# Substitutions in a minibinder against a cyanobacterial carbohydrate binding domain-containing protein

Target sequence: MHTQLEKSRSRGYGGVLSLMTLVVGMGAPAFAQSAAPVVVFGDRSLSSGFDLGLDTANGTRNWARVGNDGLCLNYPGGQAWGAAFVTVGAPRRTGRTGRDFSATRTLSFEMKGQRGNESVQVAIKDATDADNGRETRVPVTNLTTAWKKYDIPLAQFRTADLKTVYVPFQAVFGNAPANVCVRNIRYVN

Starting binder, 63 residues: DDDDDDDDRRIAMSIFIRWARRRAEELGLPFNEEAVRRYIASMTSSELVSAMFMDDDEFRKIL

Backbone model:
């Protein structure tokens, strides 16, 4: 069916015999990789099907806003922890709905510090996460006031089952205040 | 003009209205956009984000 290249053998790419049926299998995964990214938060707005949540050790509120700079977090610090997060559906303690992100490999987002030199930990959680602070966290440090793109391989989030993601993006803070903005949160290949 | 707060508020209002429509559907309630717009009419972007944390009983009251 192919031109002359069909004669090069269906099993002959680089000499690995384990690839003799690869065209269909490789084609299917490669074709799936051409699927559109899953947008969690766009330029300025949360995508349909997702919600926002805030939580802190002291119950502090009113430190997250949305606008022209995306989702901006003015975390006040002075407490053991704080988190701003996106959920699949409404935030819940029990009965969480997970969404399958396992067709993607990378969490991508843009982030800037509102003043520079901020740090934040980025995490994700699946629907069965115990909310005990043991989820994998990936530090993002030395933020500048210019937007920068960050790509984190999803394999780094070892505690989350990508087939049932409930928190596709979480920004975690400690005692120090931090002022950051994030936008264009996407799951991509 | 250069009033960024109006743009930020407009963006946050749009997000809140979409959130409220979906929450009304999840709770099996009719969605009343006009009631929601009256509830949020004077809120800042920060207040709009915080308001999305209301519980179901509070939400039922604004519809």

The site on this carbohydrate binding domain-containing protein from Cyanobacteriota includes two strand segments, Phe50 to Leu54 and Ala64 to Val66, and their neighboring loops. The binder's helix 1 reaches target Arg44 to Leu46, Asp51 and Val66 to Asn68. Helix 3 lies against the strands and the loop carrying target Arg61 and Asn62.

Every structure and binding outcome here is a prediction, with no experimental measurement behind it. Each mutant is compared with the parent, meaning the best design up to that point.

## Aspartate 8 to valine

Binder Asp8, in helix 1, rests against target Gly67 and hydrogen bonds to the backbone of Asn68. With valine here, predicted binding deteriorates sharply. The mutant cannot be placed reliably on the target. Valine's side chain cannot hydrogen bond, so the loss may reflect a missing polar anchor. The parent stays.

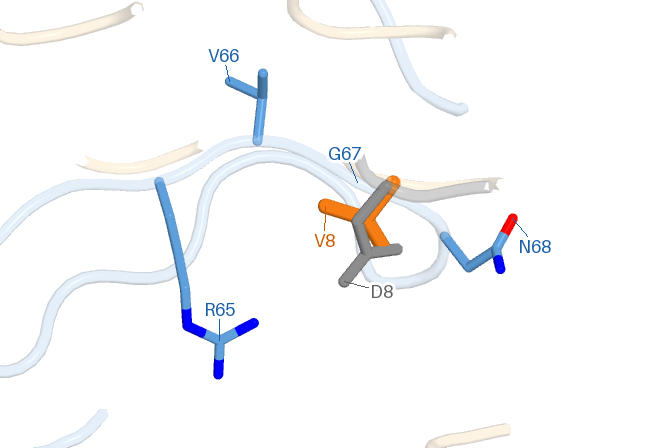
Aspartate 8 to valine, laid onto the parent's pose near target Gly67 and Asn68, with the old side chain gray, the new one orange and target residues blue. Here and below, any dashes link polar atoms that lie close in one sampled model; the text goes by what most predictions agree on, which may be fewer bonds.

## Serine 46 to aspartate

Binder Ser46, in helix 3, hydrogen bonds to the backbone of target Asn62. Once it becomes aspartate, the modelled interaction is preserved at about the parent's level. Asp46 touches Asn62 without that bond, and binder Ser50 also trades its bond to the Asn62 backbone for simple contact. These bonds appear dispensable, but with no gain, Ser46 is retained.

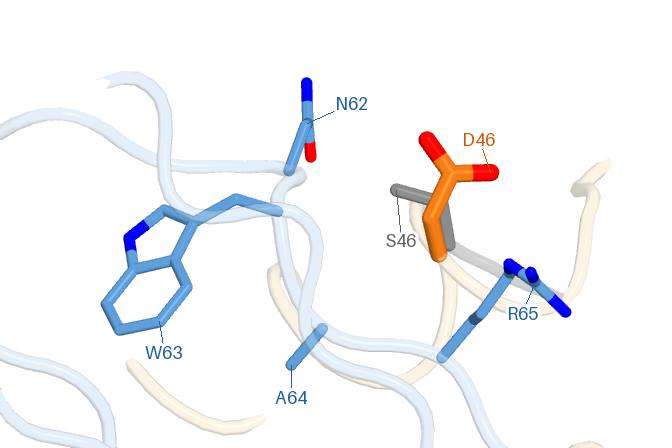
Serine 46 to aspartate, beside target Asn62 to Arg65.

## Isoleucine 15 to methionine

Binder Ile15, in helix 1, contacts target Ser45 and Val66. Methionine places the mutant far above the parent in predicted binding. Met15 keeps Val66 and reaches Leu46 in place of Ser45, while binder Arg18 gains a hydrogen bond to target Ser45. The longer, flexible side chain probably fits between the nonpolar residues better than branched isoleucine. This becomes the parent.

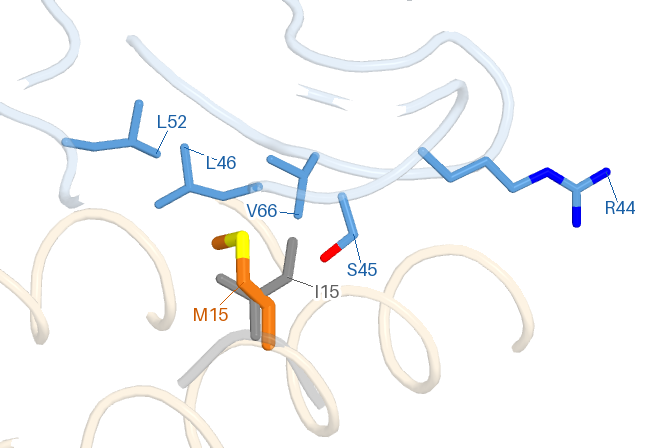
Isoleucine 15 to methionine, with target Ser45, Leu46, Leu52 and Val66.

## Arginine 18 to glutamate and tryptophan 19 to serine

In helix 1, binder Arg18 hydrogen bonds to target Ser45, and Trp19 grazes target Asp51. After both substitutions, predicted binding improves.

Glu18 only brushes target Ser48, but Ser19 hydrogen bonds to Asp51. Binder Met15 adds target Leu52, and binder Arg23 meets target Ala90, though near the like-charged Arg92. Some contacts with target Arg61, Asn62 and Asn68 disappear. A small hydroxyl plausibly suits the Asp51 carboxylate better than a bulky ring, but neither substitution is tested alone. Both carry forward.

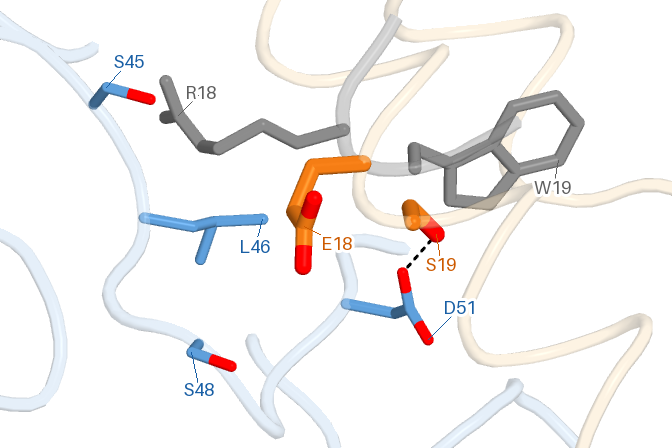
Arginine 18 to glutamate and tryptophan 19 to serine, with target Ser45, Ser48 and Asp51.

## Aspartate 2 to asparagine

Binder Asp2, in the loop before helix 1, forms a salt bridge with target Arg65. With asparagine, the binder is expected to grip about the same. Asn2 still touches Arg65 without the charge pairing, suggesting that this bridge contributes little. The parent is unchanged.

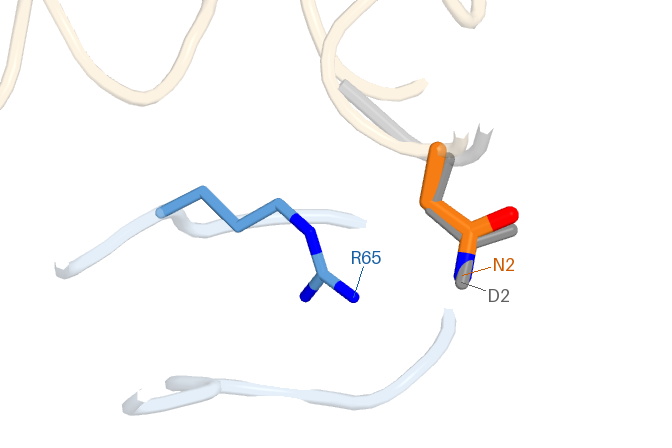
Aspartate 2 to asparagine, next to target Arg65.

## Glutamate 47 to tryptophan

Binder Glu47, in helix 3, makes marginal contact with target Asn62. What tryptophan does, basically, is greatly reduce predicted binding. Trp47 lies against target Arg61 and Asn62, and binder Met15 picks up target Ser45, so the contacts don't explain the drop. Possibly this polar, positively charged loop prefers an acid nearby to a large ring. Glu47 stays.

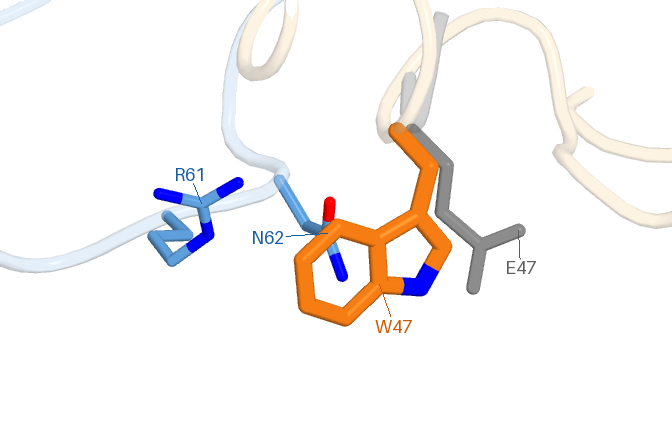
Glutamate 47 to tryptophan, beside target Arg61 and Asn62.

## Serine 45 to leucine and aspartate 56 to alanine

Binder Ser45, in helix 3, hydrogen bonds to the backbone of target Val66, and Asp56, in helix 4, forms a salt bridge with target Arg92. Relative to the parent, the double mutant's computed binding deteriorates severely. No dependable bound arrangement emerges. Leucine replaces a hydroxyl with bulk and alanine removes a charge, so either or both could be responsible. Neither is kept.

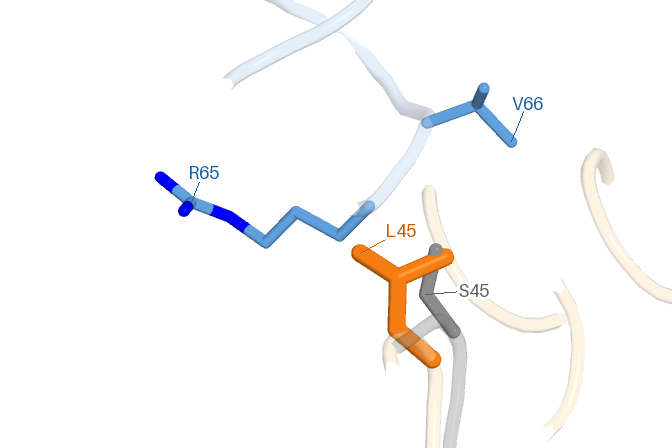
Serine 45 to leucine, laid onto the parent's pose near target Arg65 and Val66.

## Isoleucine 11 to alanine

Binder Ile11, in helix 1, sits against target Arg44 and Gly67. Once alanine replaces it, the modelled interaction is badly undermined. Ala11 just grazes target Arg44 and Val66. A lone methyl group is probably too small to fill the space, and Ile11 remains.

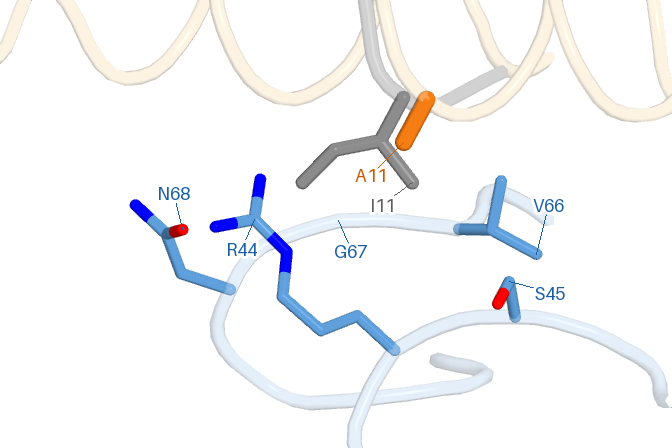
Isoleucine 11 to alanine, with target Arg44, Val66 and Gly67.

## Isoleucine 11 to tryptophan

The same binder isoleucine, nestled against target Arg44 and Gly67, now becomes tryptophan. This mutant falls far below the parent in predicted binding, and its position on the target is uncertain. Taken with alanine, that suggests a size requirement: enough side chain to reach the target, but not enough to crowd it. The parent stands.

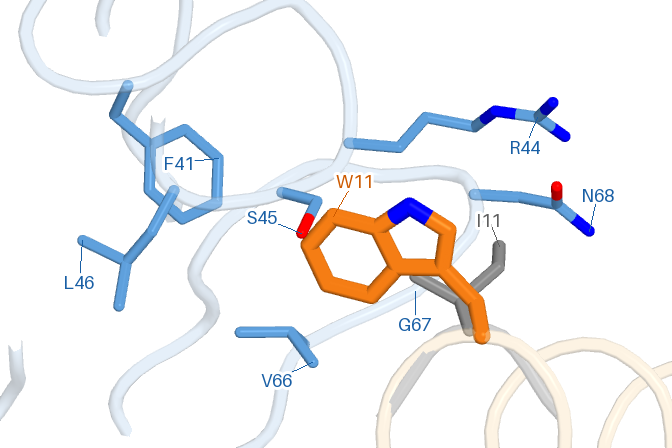
Isoleucine 11 to tryptophan, laid onto the parent's pose among target Phe41, Arg44, Val66 and Gly67.

## Leucine 27 to glutamine and valine 49 to isoleucine

Binder Leu27, in helix 1, lightly touches target Arg92. Val49, in helix 3, contacts target Leu52, Ala64, Arg65 and Val66. After these substitutions, predicted binding deteriorates.

Gln27 has no lasting target contact, and Ile49 exchanges Arg65 for Leu54. Binder Asp8 and Ile11 both gain target Val66, but Asp8 loses its bond to Asn68 and Ile11 leaves Gly67. The extra bulk at position 49 may nudge helix 1, although Gln27 could equally matter. Both are dropped.

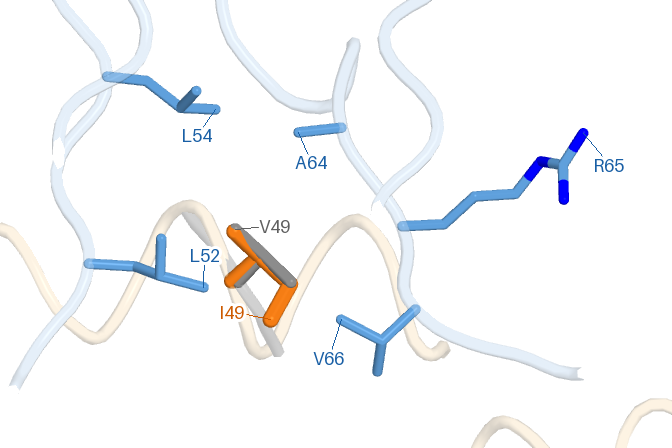
Valine 49 to isoleucine, with target Leu52, Leu54 and Ala64 to Val66.

## Arginine 22 to tryptophan

Binder Arg22, in helix 1, touches target Gly49, hydrogen bonds to the Phe50 backbone and forms a salt bridge with Asp51. With tryptophan, the binder is expected to grip far worse. The model yields no trustworthy complex. A rigid, neutral ring presumably cannot replace a long, charged side chain that serves both backbone and carboxylate. Arg22 is retained.

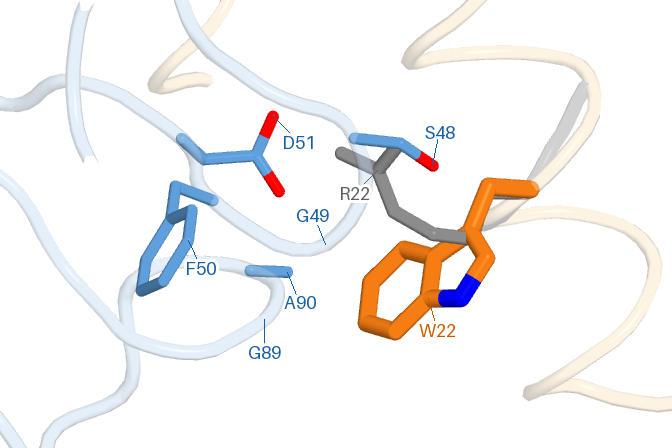
Arginine 22 to tryptophan, laid onto the parent's pose near target Gly49, Phe50 and Asp51.

## Aspartate 8 to asparagine and glutamate 26 to arginine

In helix 1, binder Asp8 contacts target Gly67 and bonds to the Asn68 backbone, while Glu26 skims target Gly89, Ala90 and Arg92. Together, the substitutions reduce predicted binding drastically, leaving no convincing placement.

Asparagine, like valine earlier, removes the charge at position 8, so the carboxylate itself may matter. However, Arg26 could also be repelled by target Arg92, and the effects cannot be separated. The parent stays.

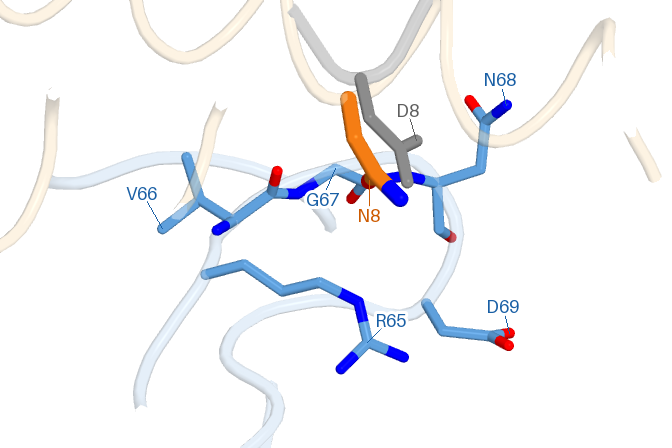
Aspartate 8 to asparagine, laid onto the parent's pose beside target Gly67, Asn68 and Asp69.

## Phenylalanine 53 to serine

Binder Phe53, in helix 3, lies against target Gly53, Leu54, Phe85 and Pro91. With serine, computed binding improves over the parent.

Ser53 gives up the ring's packing and hydrogen bonds to the backbone of target Leu54. Binder Val49 shifts from target Leu52 to Leu54, and binder Ser50 exchanges a hydrogen bond to target Asn62 for plain contact. A small hydroxyl may satisfy the strand's backbone while letting the helix settle more comfortably. This becomes the parent.

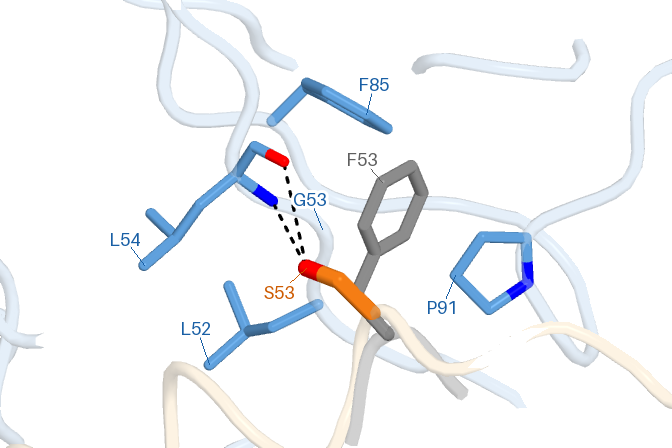
Phenylalanine 53 to serine, with target Gly53, Leu54, Phe85 and Pro91.

## Aspartate 56 to serine

Binder Asp56, in helix 4, pairs with the charge of target Arg92. Once it becomes serine, the modelled interaction weakens. Ser56 makes no steady contact, and although binder Arg23 no longer sits near Arg92, that relief apparently does not compensate. The salt bridge seems useful, which also fits the earlier double mutant containing Ala56. Asp56 stays.

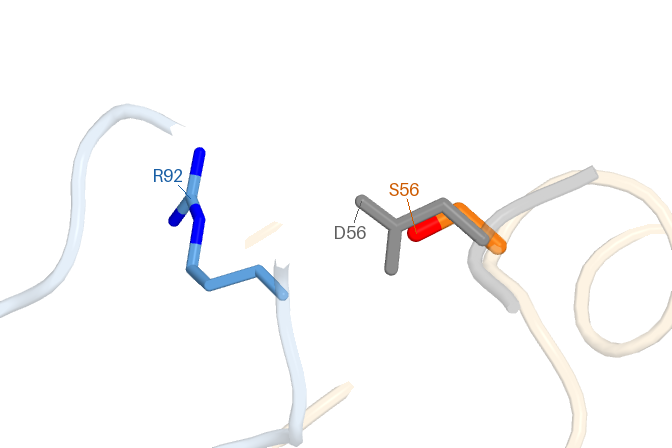
Aspartate 56 to serine, near target Arg92.

## Methionine 13 to arginine

Binder Met13, in helix 1, has no persistent contact with the target. Arginine leaves the mutant about level with the parent in predicted binding. Arg13 also stays clear of the target, which probably explains the tolerance. It is not carried forward.

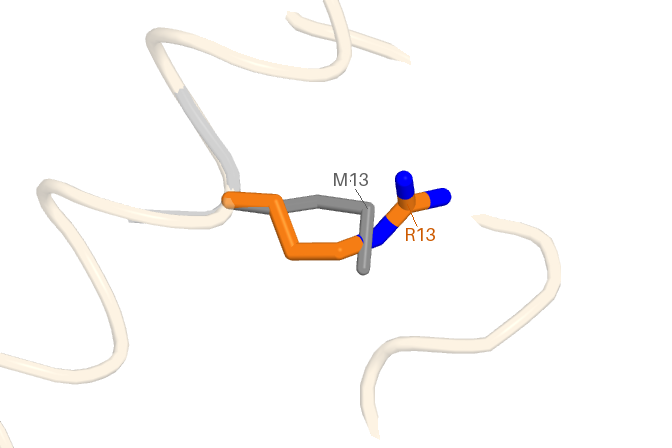
Methionine 13 to arginine, with no target residue close enough to draw.

## What this target wants from a binder

The best design carries isoleucine 15 to methionine, arginine 18 to glutamate, tryptophan 19 to serine and phenylalanine 53 to serine. It is predicted to bind far better than the starting binder, with a confidently modelled interface.

Final sequence: DDDDDDDDRRIAMSMFIESARRRAEELGLPFNEEAVRRYIASMTSSELVSAMSMDDDEFRKIL

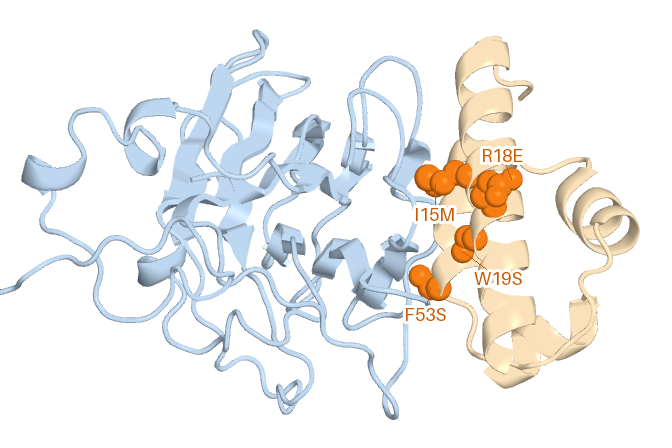
The final complex, with the target pale blue, the binder pale orange and side chains that differ from the start shown as orange spheres.

The predictions favor a middle of moderately sized nonpolar side chains. Binder Ile11 fits against target Arg44 and Gly67, and flexible Met15 reaches target Leu46, Leu52 and Val66. Binder Val49 covers target Leu54 and Ala64 to Val66, though its only replacement comes in a pair.

Around these, the predictions favor polar groups with specific partners: binder Asp8 at the target's Asn68 backbone, Arg22 at Phe50 and Asp51, and Ser53 at the Leu54 backbone. Target Arg92 suits an acid at binder position 56 and also pairs with binder Glu26 in the final model. Binder Ser19 at target Asp51 and binder Ser45 at the target's Val66 backbone fit this pattern, but their evidence comes only from double mutants.

Binder positions 2, 13 and 46 tolerate the substitutions tried. The predictions argue against tryptophan at 11, 22 or 47, alanine at 11, and removing the acid at 8 or 56.